# Nanobody variants against an Armatimonadota DNA methyltransferase

The target is a DNA methyltransferase from an Armatimonadota bacterium, possibly a single domain of it.

Target sequence: MQGTLLMYRILSTVISPLAAYWRAVEQALQTGDATEHTHRPALVQLIQHLQPDARVIHEPKRIACGAPDIAVQRTLGGVPFTVGYIETKDVDVSLDEAERSEQLMRYRTALPNLILTNYREFRWYVEGELRRKATLTPLLMRVQHSTSNWE

Starting nanobody, numbered sequentially like the target rather than by an antibody scheme: QVQLQESGGGLVAAGGSLRLSCAASGNISGIKFMGWYRQAPGKERELVASILSSGTTNYADSVKGRFTISRDNAKNTVYLAMASLKPEDTAVYYCAAGRNVVGGILVTFDDDDIYWGQGTQVTVSS

Co-folded model of the target and the binder:
């Protein structure tokens, strides 16, 4: 039910936090100046909507394996704990290549709960193994500039 | 499981026409999206045309006005009528189907929510 709860919320037809999220990403891409940092507020808002009790920490303190871009925390009995980490990449970066990088190999080895994303695709690793992925495909709304295409 | 079978590809002279068919079978209830993608040699696969269960259609700018997507619900078949074909339309054409459409976005988990056909070659000679 846990993975399917997110699926259920995605299928909501009234106001979809996923549609609002993607609209924000798409609008920022149309400026031609977006970087991987540009889209983080939209991602944070998506996480907050889906899990209101989560705390999203941007650029958390360095840990032994490095400094992942985002930490997600929850509170149990007033005590905060890190649920997992999110590493973000630019929208045009291949996650196949990114997951094989030295950085991601360190993160996958060290972190029990990791999401790698380029804001279109999300890969969830549990104890280093790919557990699940989700992909957002806009229906014929992928063109950013006349000279560029991305997946 | 959903099976998609394409047909209708072939060799055609520039300016000519072809009609692709995609027959869907299996557990097809709940399919909300059907569409045609194409992949030219050395290029990434791109969405060409789509039709939603509502009947709404969308087209890539490169084919708008020349291609028409349609659906025969009784046969669970989607068609792509291609007219005024150009050499740059040469590609393998793939039928695709999906269940999870939210706000104009197709959502897939572990690629389980999108189904692909085997592909049919379309070659447009100059």
């Amino acid at each position: 039910m846990q993975g399917t709860l997110l699926m259920y919320r995605i299928l909501s037809t009234v106001i979809s936090p996923l549609a609002a999220y993607w609209r924000a990403v798409e609008q920022a891409l149309q400026t031609g100046d977006a970087t991987e940092h540009t889209h983080r507020p939209a991602l944070v808002q998506l996480i907050q909507h889906l899990q209101p009790d989560a705390r999203v920490i941007h650029e958390p303190k360095r840990i032994a394996c490095g400094a992942p871009d985002i930490a997600v925390q929850r509170t149990l009995g007033g005590v905060p704990f890190t649920v997992g980490y999110i590493e973000t990449k630019d929208v045009d970066v291949s996650l196949d290549e990114a997951e094989r990088s030295e950085q991601l190999m360190r993160y996958r080895t060290a972190l029990p709960n990791l999401i790698l994303t380029n804001y279109r695709e999300f890969r969830w690793y549990v104890e280093g193994e790919l557990r699940r992925k989700a992909t957002l495909t806009p229906l014929l709304m992928r063109v950013q500039h006349s000279t560029s295409n991305w997946e | 499981q959903v099976q998609l079978q394409e047909s209708g590809g072939g060799l055609v002279a520039a300016g000519g026409s072809l009609r692709l068919s995609c027959a869907a079978s299996g557990n097809i209830s709940g399919i909300k999206f059907m569409g045609w993608y194409r992949q030219a040699p050395g290029k990434e696969r791109e969405l060409v045309a789509s039709i939603l269960s509502s009947g709404t259609t969308n087209y890539a700018d490169s084919v708008k006005g020349r291609f028409t997507i349609s659906r025969d619900n009784a046969k669970n078949t989607v068609y792509l009528a291609m007219a005024s074909l150009k050499p740059e339309d040469t590609a393998v054409y793939y039928c695709a189907a999906g269940r999870n459409v939210v706000g104009g976005i197709l959502v897939t988990f572990d690629d389980d929510d999108i189904y692909w056909g085997q592909g049919t070659q379309v070659t447009v000679s100059s």

All structures and binding effects here are computed, not measured, and may be mistaken.

## 1. Position 107

Phenylalanine in place of Val107 in the binder's CDR3 is predicted to weaken binding to the target. The valine rests against the target's Leu136, while the variant cannot be placed reliably. An aromatic ring may be too bulky here, and the starting design remains the running best.

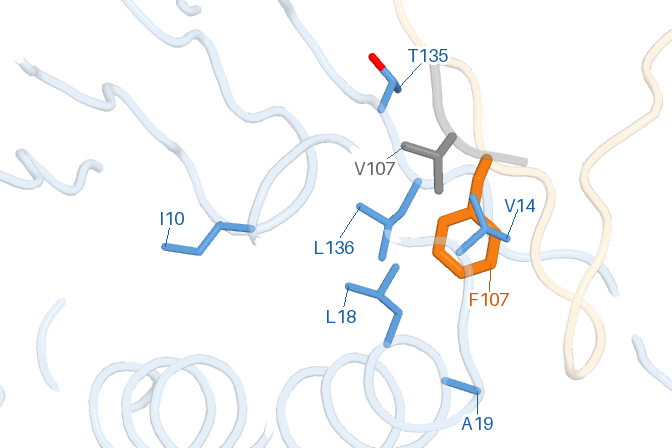
Phenylalanine in place of Val107 near the target's Leu18, Thr135 and Leu136, with the old side chain gray, the new one orange and target residues blue. Only one of the repeated predictions is pictured each time, with dashes for its possible hydrogen bonds; some don't hold up in repeat predictions, and the text doesn't count them.

## 2. Position 113

Once valine is introduced in place of Asp113 in CDR3, the predicted interaction with the target weakens greatly. The aspartate has no lasting target contact and the variant's pose is uncertain, so contacts do not explain the loss. The swap is dropped.

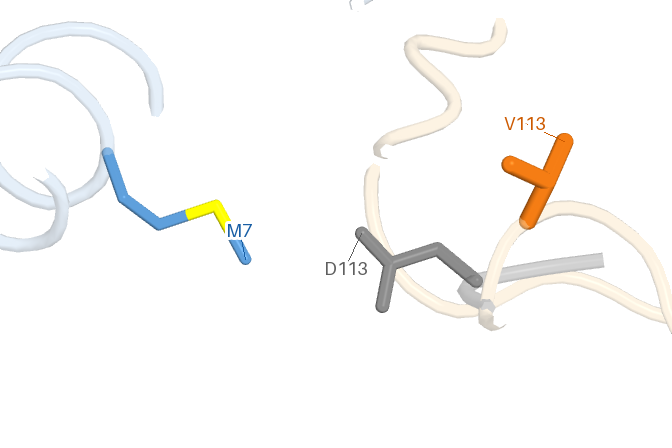
Valine in place of Asp113 with the target's Met7, the variant laid onto the earlier pose.

## 3. Position 100

Binding with serine in place of Asn100 in CDR3 is predicted to deteriorate. The asparagine does not consistently touch the target, and no dependable pose emerges with serine. Asn100 stays, and any role it has may lie in shaping the loop.

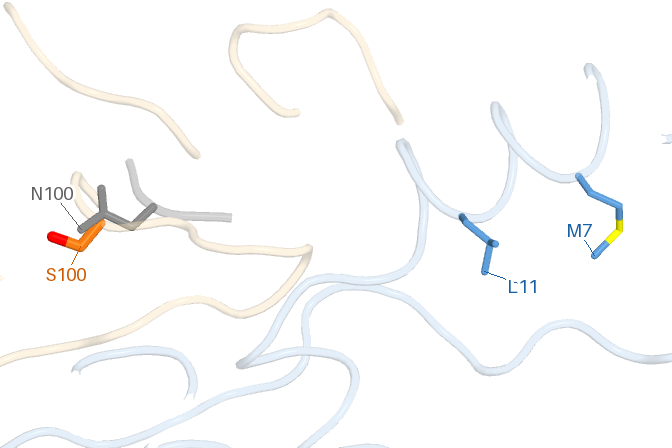
Serine in place of Asn100, with the target's Met7 and Leu11.

## 4. Position 108

Isoleucine in place of Thr108 in CDR3 is predicted to weaken binding sharply. The threonine forms a backbone-to-backbone hydrogen bond with Thr135 on a target strand, whereas the variant's placement is unresolved. Isoleucine could offer the same backbone groups, which suggests that the side chain matters too. Thr108 is retained.

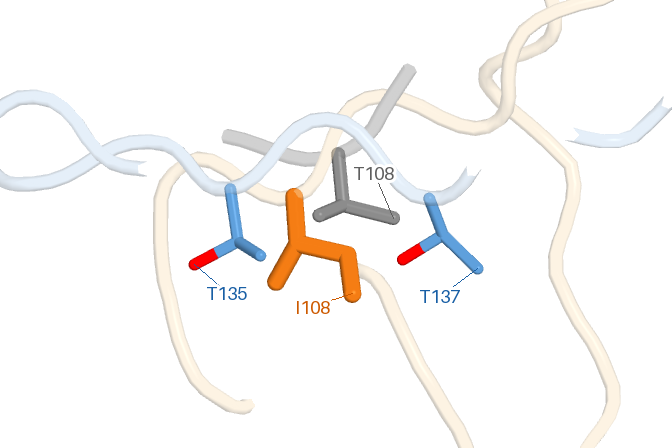
Isoleucine in place of Thr108, with the target's Thr135 and Thr137.

## 5. Position 106

With isoleucine in place of Leu106 in CDR3, the modelled interaction becomes much weaker. The leucine pairs its backbone with the target's Thr137 and lies against Leu139; the variant has no trustworthy pose. Isoleucine branches closer to the backbone, a shape that may fit poorly here, and it is not kept.

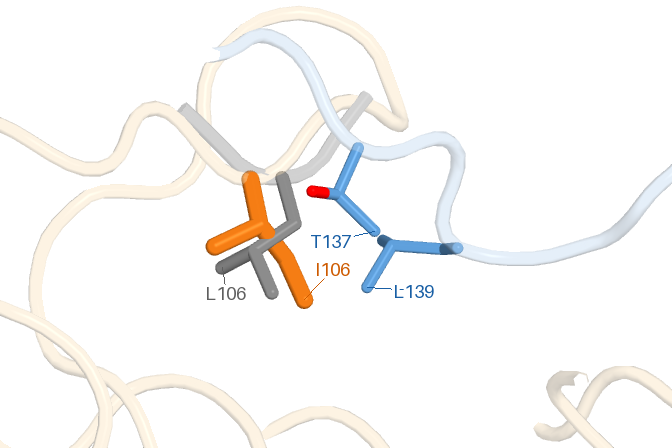
Isoleucine in place of Leu106, with the target's Thr137 and Leu139.

## 6. Positions 58 and 102

Binding with isoleucine in place of both Asn58 in CDR2 and Val102 in CDR3 is predicted to decline. Asn58 sits against the target's Leu140, and Val102 has no regular partner. The variant cannot be positioned with confidence, and neither swap can be singled out as the cause. Both are dropped.

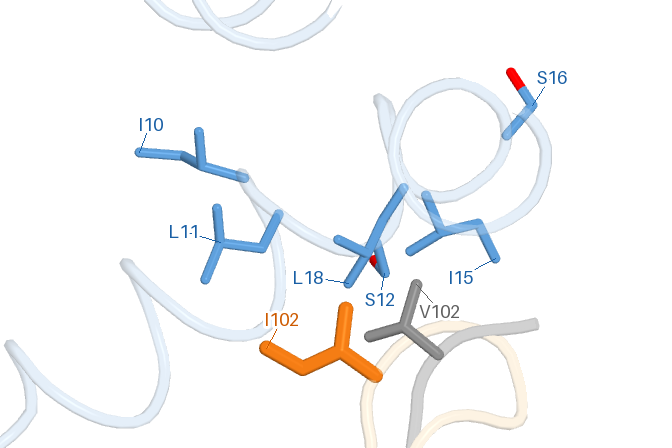
Isoleucine in place of Val102, with target residues including Leu11, Ile15 and Leu18.

## 7. Positions 103 and 108

Phenylalanine in place of Gly103 and tyrosine in place of Thr108, both in CDR3, are predicted to weaken binding severely. Gly103 grazes the target's Ala19, and Thr108 pairs with Thr135. The variant's pose is undetermined; either large ring could be responsible, and neither is carried forward.

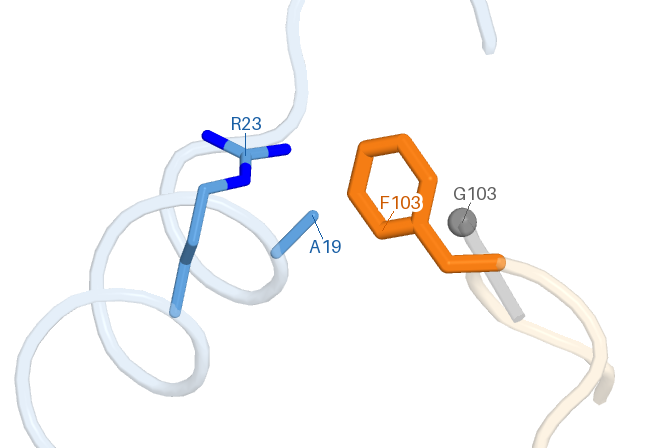
Phenylalanine in place of Gly103 with the target's Ala19 and Arg23, the variant laid onto the earlier pose.

## 8. Position 102

Once tyrosine is introduced in place of Val102, the predicted interaction persists essentially unaltered. Unlike the valine, the tyrosine reaches the target's Val14 and Leu18, and the binder's Ile105 gains contact with Pro138. The added packing brings no evident benefit, so the starting design remains the running best.

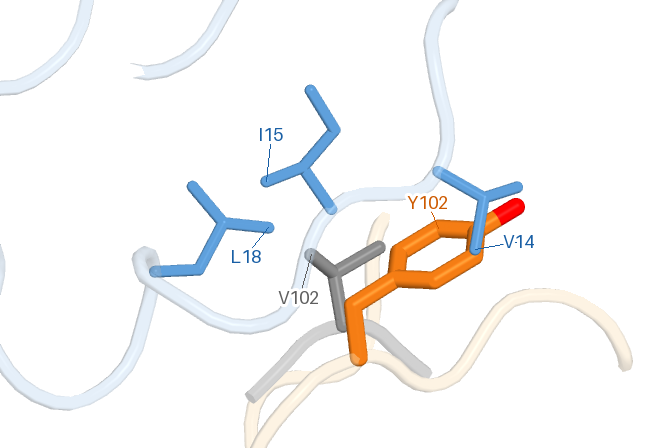
Tyrosine in place of Val102 with the target's Val14, Ile15 and Leu18, the old binder laid onto the new pose.

## 9. Position 59

Binding with arginine in place of Tyr59 in CDR2 is predicted to improve. Neither side chain holds a steady contact with the target, so the contacts leave the gain unexplained. This variant becomes the running best.

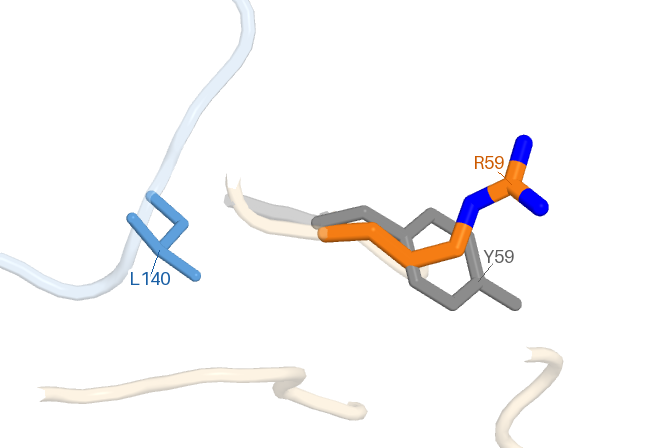
Arginine in place of Tyr59 with the target's Leu140, the old binder laid onto the new pose.

## 10. Position 58

Glycine in place of Asn58 is predicted to strengthen binding. In the running best, the asparagine presses against the target's Leu140 and Met141, while glycine only brushes these two and Leu139. Removing the side chain may let this hydrophobic target loop settle against CDR2, or may free the binder's backbone. The new running best carries Gly58 and Arg59.

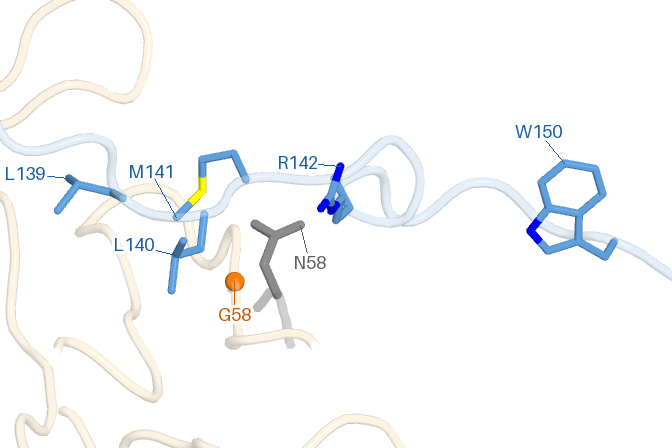
Glycine in place of Asn58, with the target's Leu139, Leu140, Met141, Arg142 and Trp150.

## 11. Position 59

When tyrosine returns in place of Arg59, the computed interaction stays about the same. The arginine has no consistent partner, and the tyrosine makes only slight contact with the target's Leu140. Arginine's earlier advantage is thus not evident alongside Gly58, although Arg59 remains in the running best.

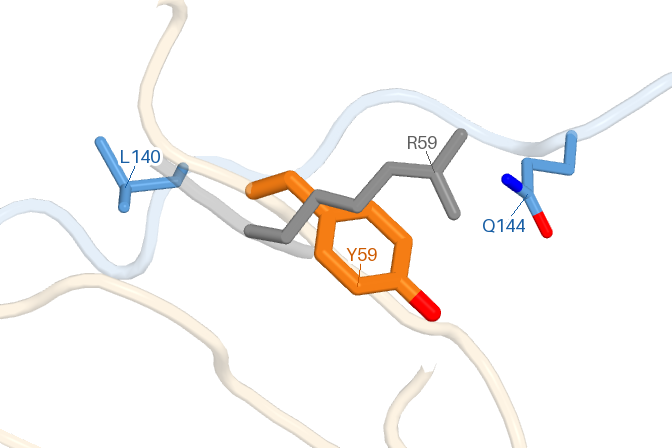
Tyrosine in place of Arg59, with the target's Leu140 and Gln144.

## 12. Positions 105 and 106

Binding with leucine in place of Ile105 and isoleucine in place of Leu106 is predicted to deteriorate. Leu105 keeps the contacts with Leu18 and Trp22 on the target's helix but trades Leu136 for Pro138. Ile106 preserves the backbone bond to Thr137 and the contact with Leu139, and adds packing against Thr137. Farther along CDR3, Phe109 loses the target's Arg132.

Isoleucine at 106 is the likelier culprit, given its result alone in variant 5, but this pair does not separate the effects. Neither swap is kept.

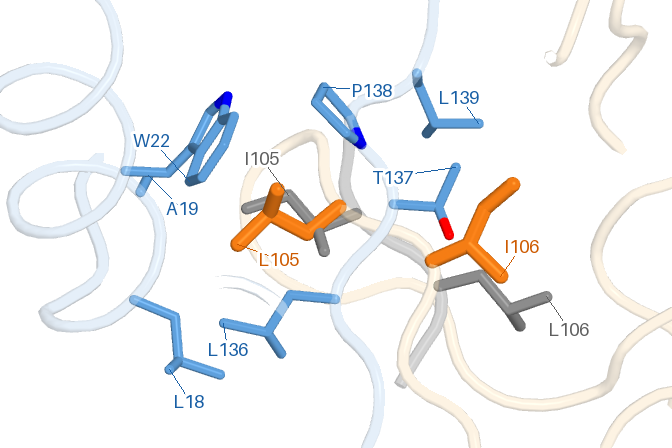
Leucine in place of Ile105 and isoleucine in place of Leu106, with the target's Leu18, Trp22 and Leu136 to Leu139.

## 13. Position 109

Tyrosine in place of Phe109 in CDR3 is predicted to leave binding much as it is. Both rings lie against Arg132 and Ala134 on the target's strand, and the added hydroxyl finds no hydrogen-bond partner on the target. The running best keeps phenylalanine.

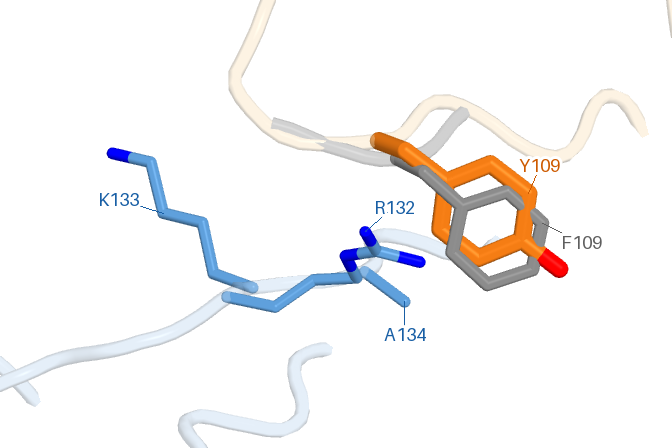
Tyrosine in place of Phe109, with the target's Arg132, Lys133 and Ala134.

## 14. Positions 52 and 106

Once tyrosine is introduced in place of Leu52 in CDR2, together with phenylalanine in place of Leu106, the predicted interaction weakens greatly. Both leucines touch the target's Leu139. Tyr52 still does, but Phe106 lies against Thr137 instead, keeping its backbone bond to that residue. The pose shifts, and the binder's Phe109 loses Arg132.

Two larger rings may crowd the space around Leu139, though their separate effects are unknown. Both swaps are dropped.

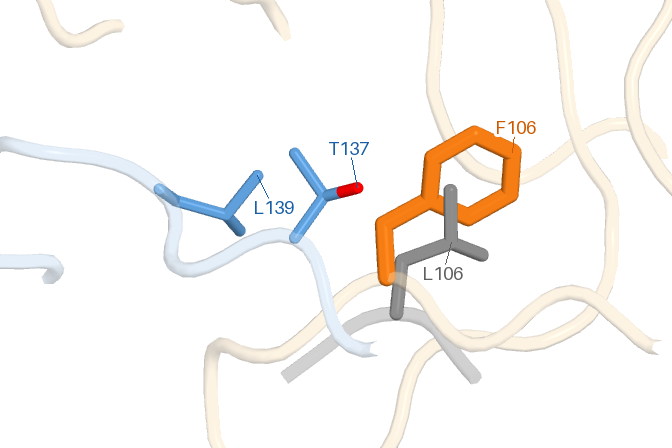
Phenylalanine in place of Leu106, with the target's Thr137 and Leu139.

## 15. Position 103

Binding with leucine in place of Gly103 is predicted to worsen. The glycine only skims the target's Ala19, whereas leucine packs against both Ser16 and Ala19. As with the phenylalanine in variant 7, a side chain here may crowd the target or restrict a bend in CDR3. Gly103 stays.

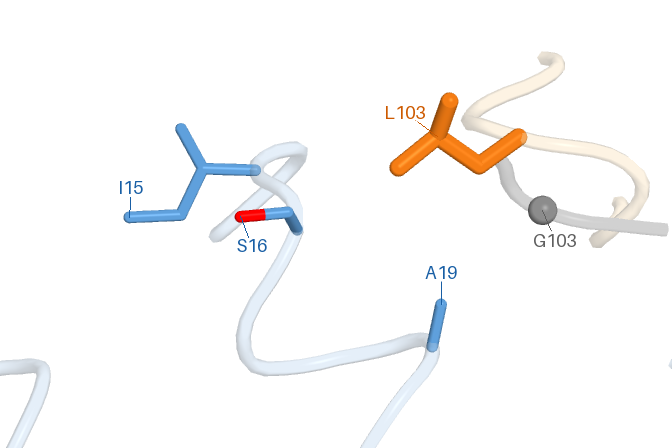
Leucine in place of Gly103, with the target's Ile15, Ser16 and Ala19.

## 16. Position 108

Valine in place of Thr108 is predicted to weaken binding greatly. The backbone bond to the target's Thr135 survives, but the binder's Asp111 loses its salt bridge to Lys133. Valine is close to threonine in shape, with a methyl where the hydroxyl was. Taken with the isoleucine and tyrosine variants, this suggests a need for a side chain that is both small and polar. Thr108 is retained.

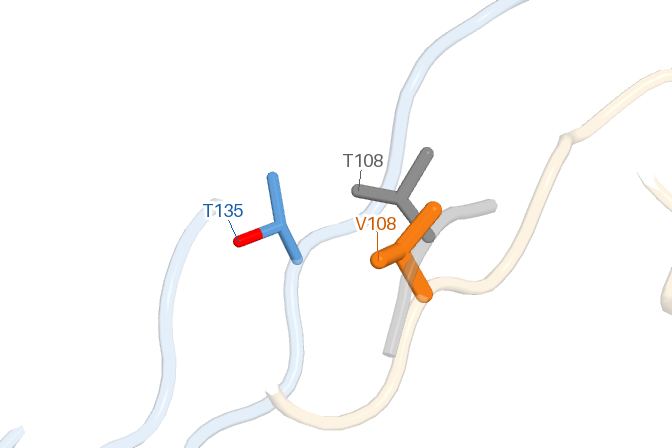
Valine in place of Thr108, with the target's Thr135.

## 17. Position 109

With leucine in place of Phe109, the modelled interaction is about as strong as before. Leucine keeps the contact with the target's Ala134 and gives up Arg132, so a ring against that arginine appears dispensable. The running best is unchanged.

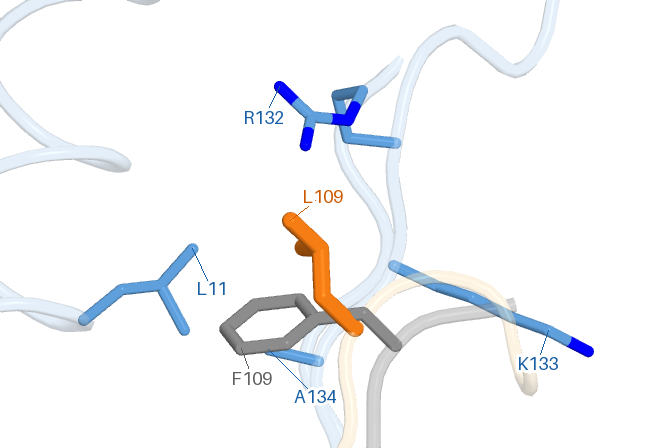
Leucine in place of Phe109, with the target's Leu11, Arg132, Lys133 and Ala134.

## 18. Positions 105 and 106

Binding with leucine in place of Ile105 and histidine in place of Leu106 is predicted to improve. Leu105 keeps all of isoleucine's target partners, Leu18, Trp22 and Leu136, and adds Thr137 and Pro138. His106 maintains the backbone bond to Thr137 and the contact with Leu139. Elsewhere in the binder, Val107 gains Leu18 and Phe109 loses Arg132.

This variant differs from variant 12 only at 106, so histidine is favored over isoleucine when Leu105 is present. Its flat, compact ring may let the neighboring residues seat more fully. The gain over the running best belongs to the pair, and both swaps are kept.

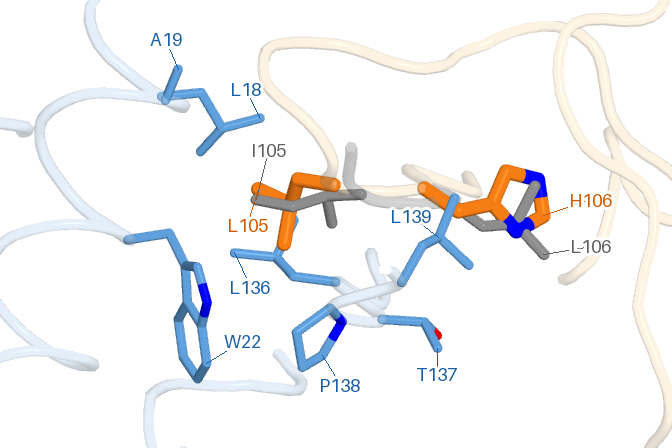
Leucine in place of Ile105 and histidine in place of Leu106, with the target's Leu18, Trp22 and Leu136 to Leu139.

## The resulting design

The best design overall is variant 18, which differs from the start by Gly58, Arg59, Leu105 and His106. It is predicted to bind far better than the starting nanobody, and its interface is modelled with confidence.

Final sequence: QVQLQESGGGLVAAGGSLRLSCAASGNISGIKFMGWYRQAPGKERELVASILSSGTTGRADSVKGRFTISRDNAKNTVYLAMASLKPEDTAVYYCAAGRNVVGGLHVTFDDDDIYWGQGTQVTVSS

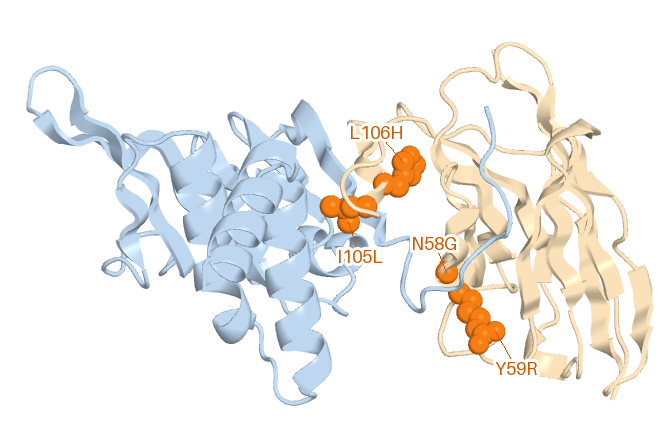
The whole final complex, with the target pale blue, the binder pale orange and the side chains that differ from the start as orange spheres.

## What the target wants from a binder

The predictions favor a CDR3 that runs alongside the target's strand and into the following loop. Binder residues 104, 106, 108 and 110 pair their backbones with the target's Leu139, Thr137, Thr135 and Lys133, respectively. At one end, the acidic Asp110 and Asp111 form salt bridges with the target's Arg132 and Lys133.

Moderately sized aliphatic side chains suit the target's Leu18, Trp22 and Leu136, with leucine at binder position 105, paired with histidine at 106, and valine at 107. The target's Leu139 is a hub, surrounded by the binder's Phe33, Leu47, Ser50, Leu52, Val101 and His106. In the final model, the binder's Thr57 and Gly55 also hydrogen-bond to Gln144 and Ser146, while Ile51, Arg71 and Asn73 meet Trp150; none of these binder positions is tested by a swap.

The predictions also favor glycine at binder positions 58 and 103, the small polar threonine at 108, and keeping Asn100 and Asp113 despite their lack of steady contacts. Position 109 tolerates phenylalanine, tyrosine or leucine, and 102 accepts tyrosine. They disfavor isoleucine at 106, phenylalanine at 107, hydrophobic replacements at 108, and large rings at 52 and 106 together. Additional contacts alone, as at 102 and 103, are no assurance of stronger predicted binding.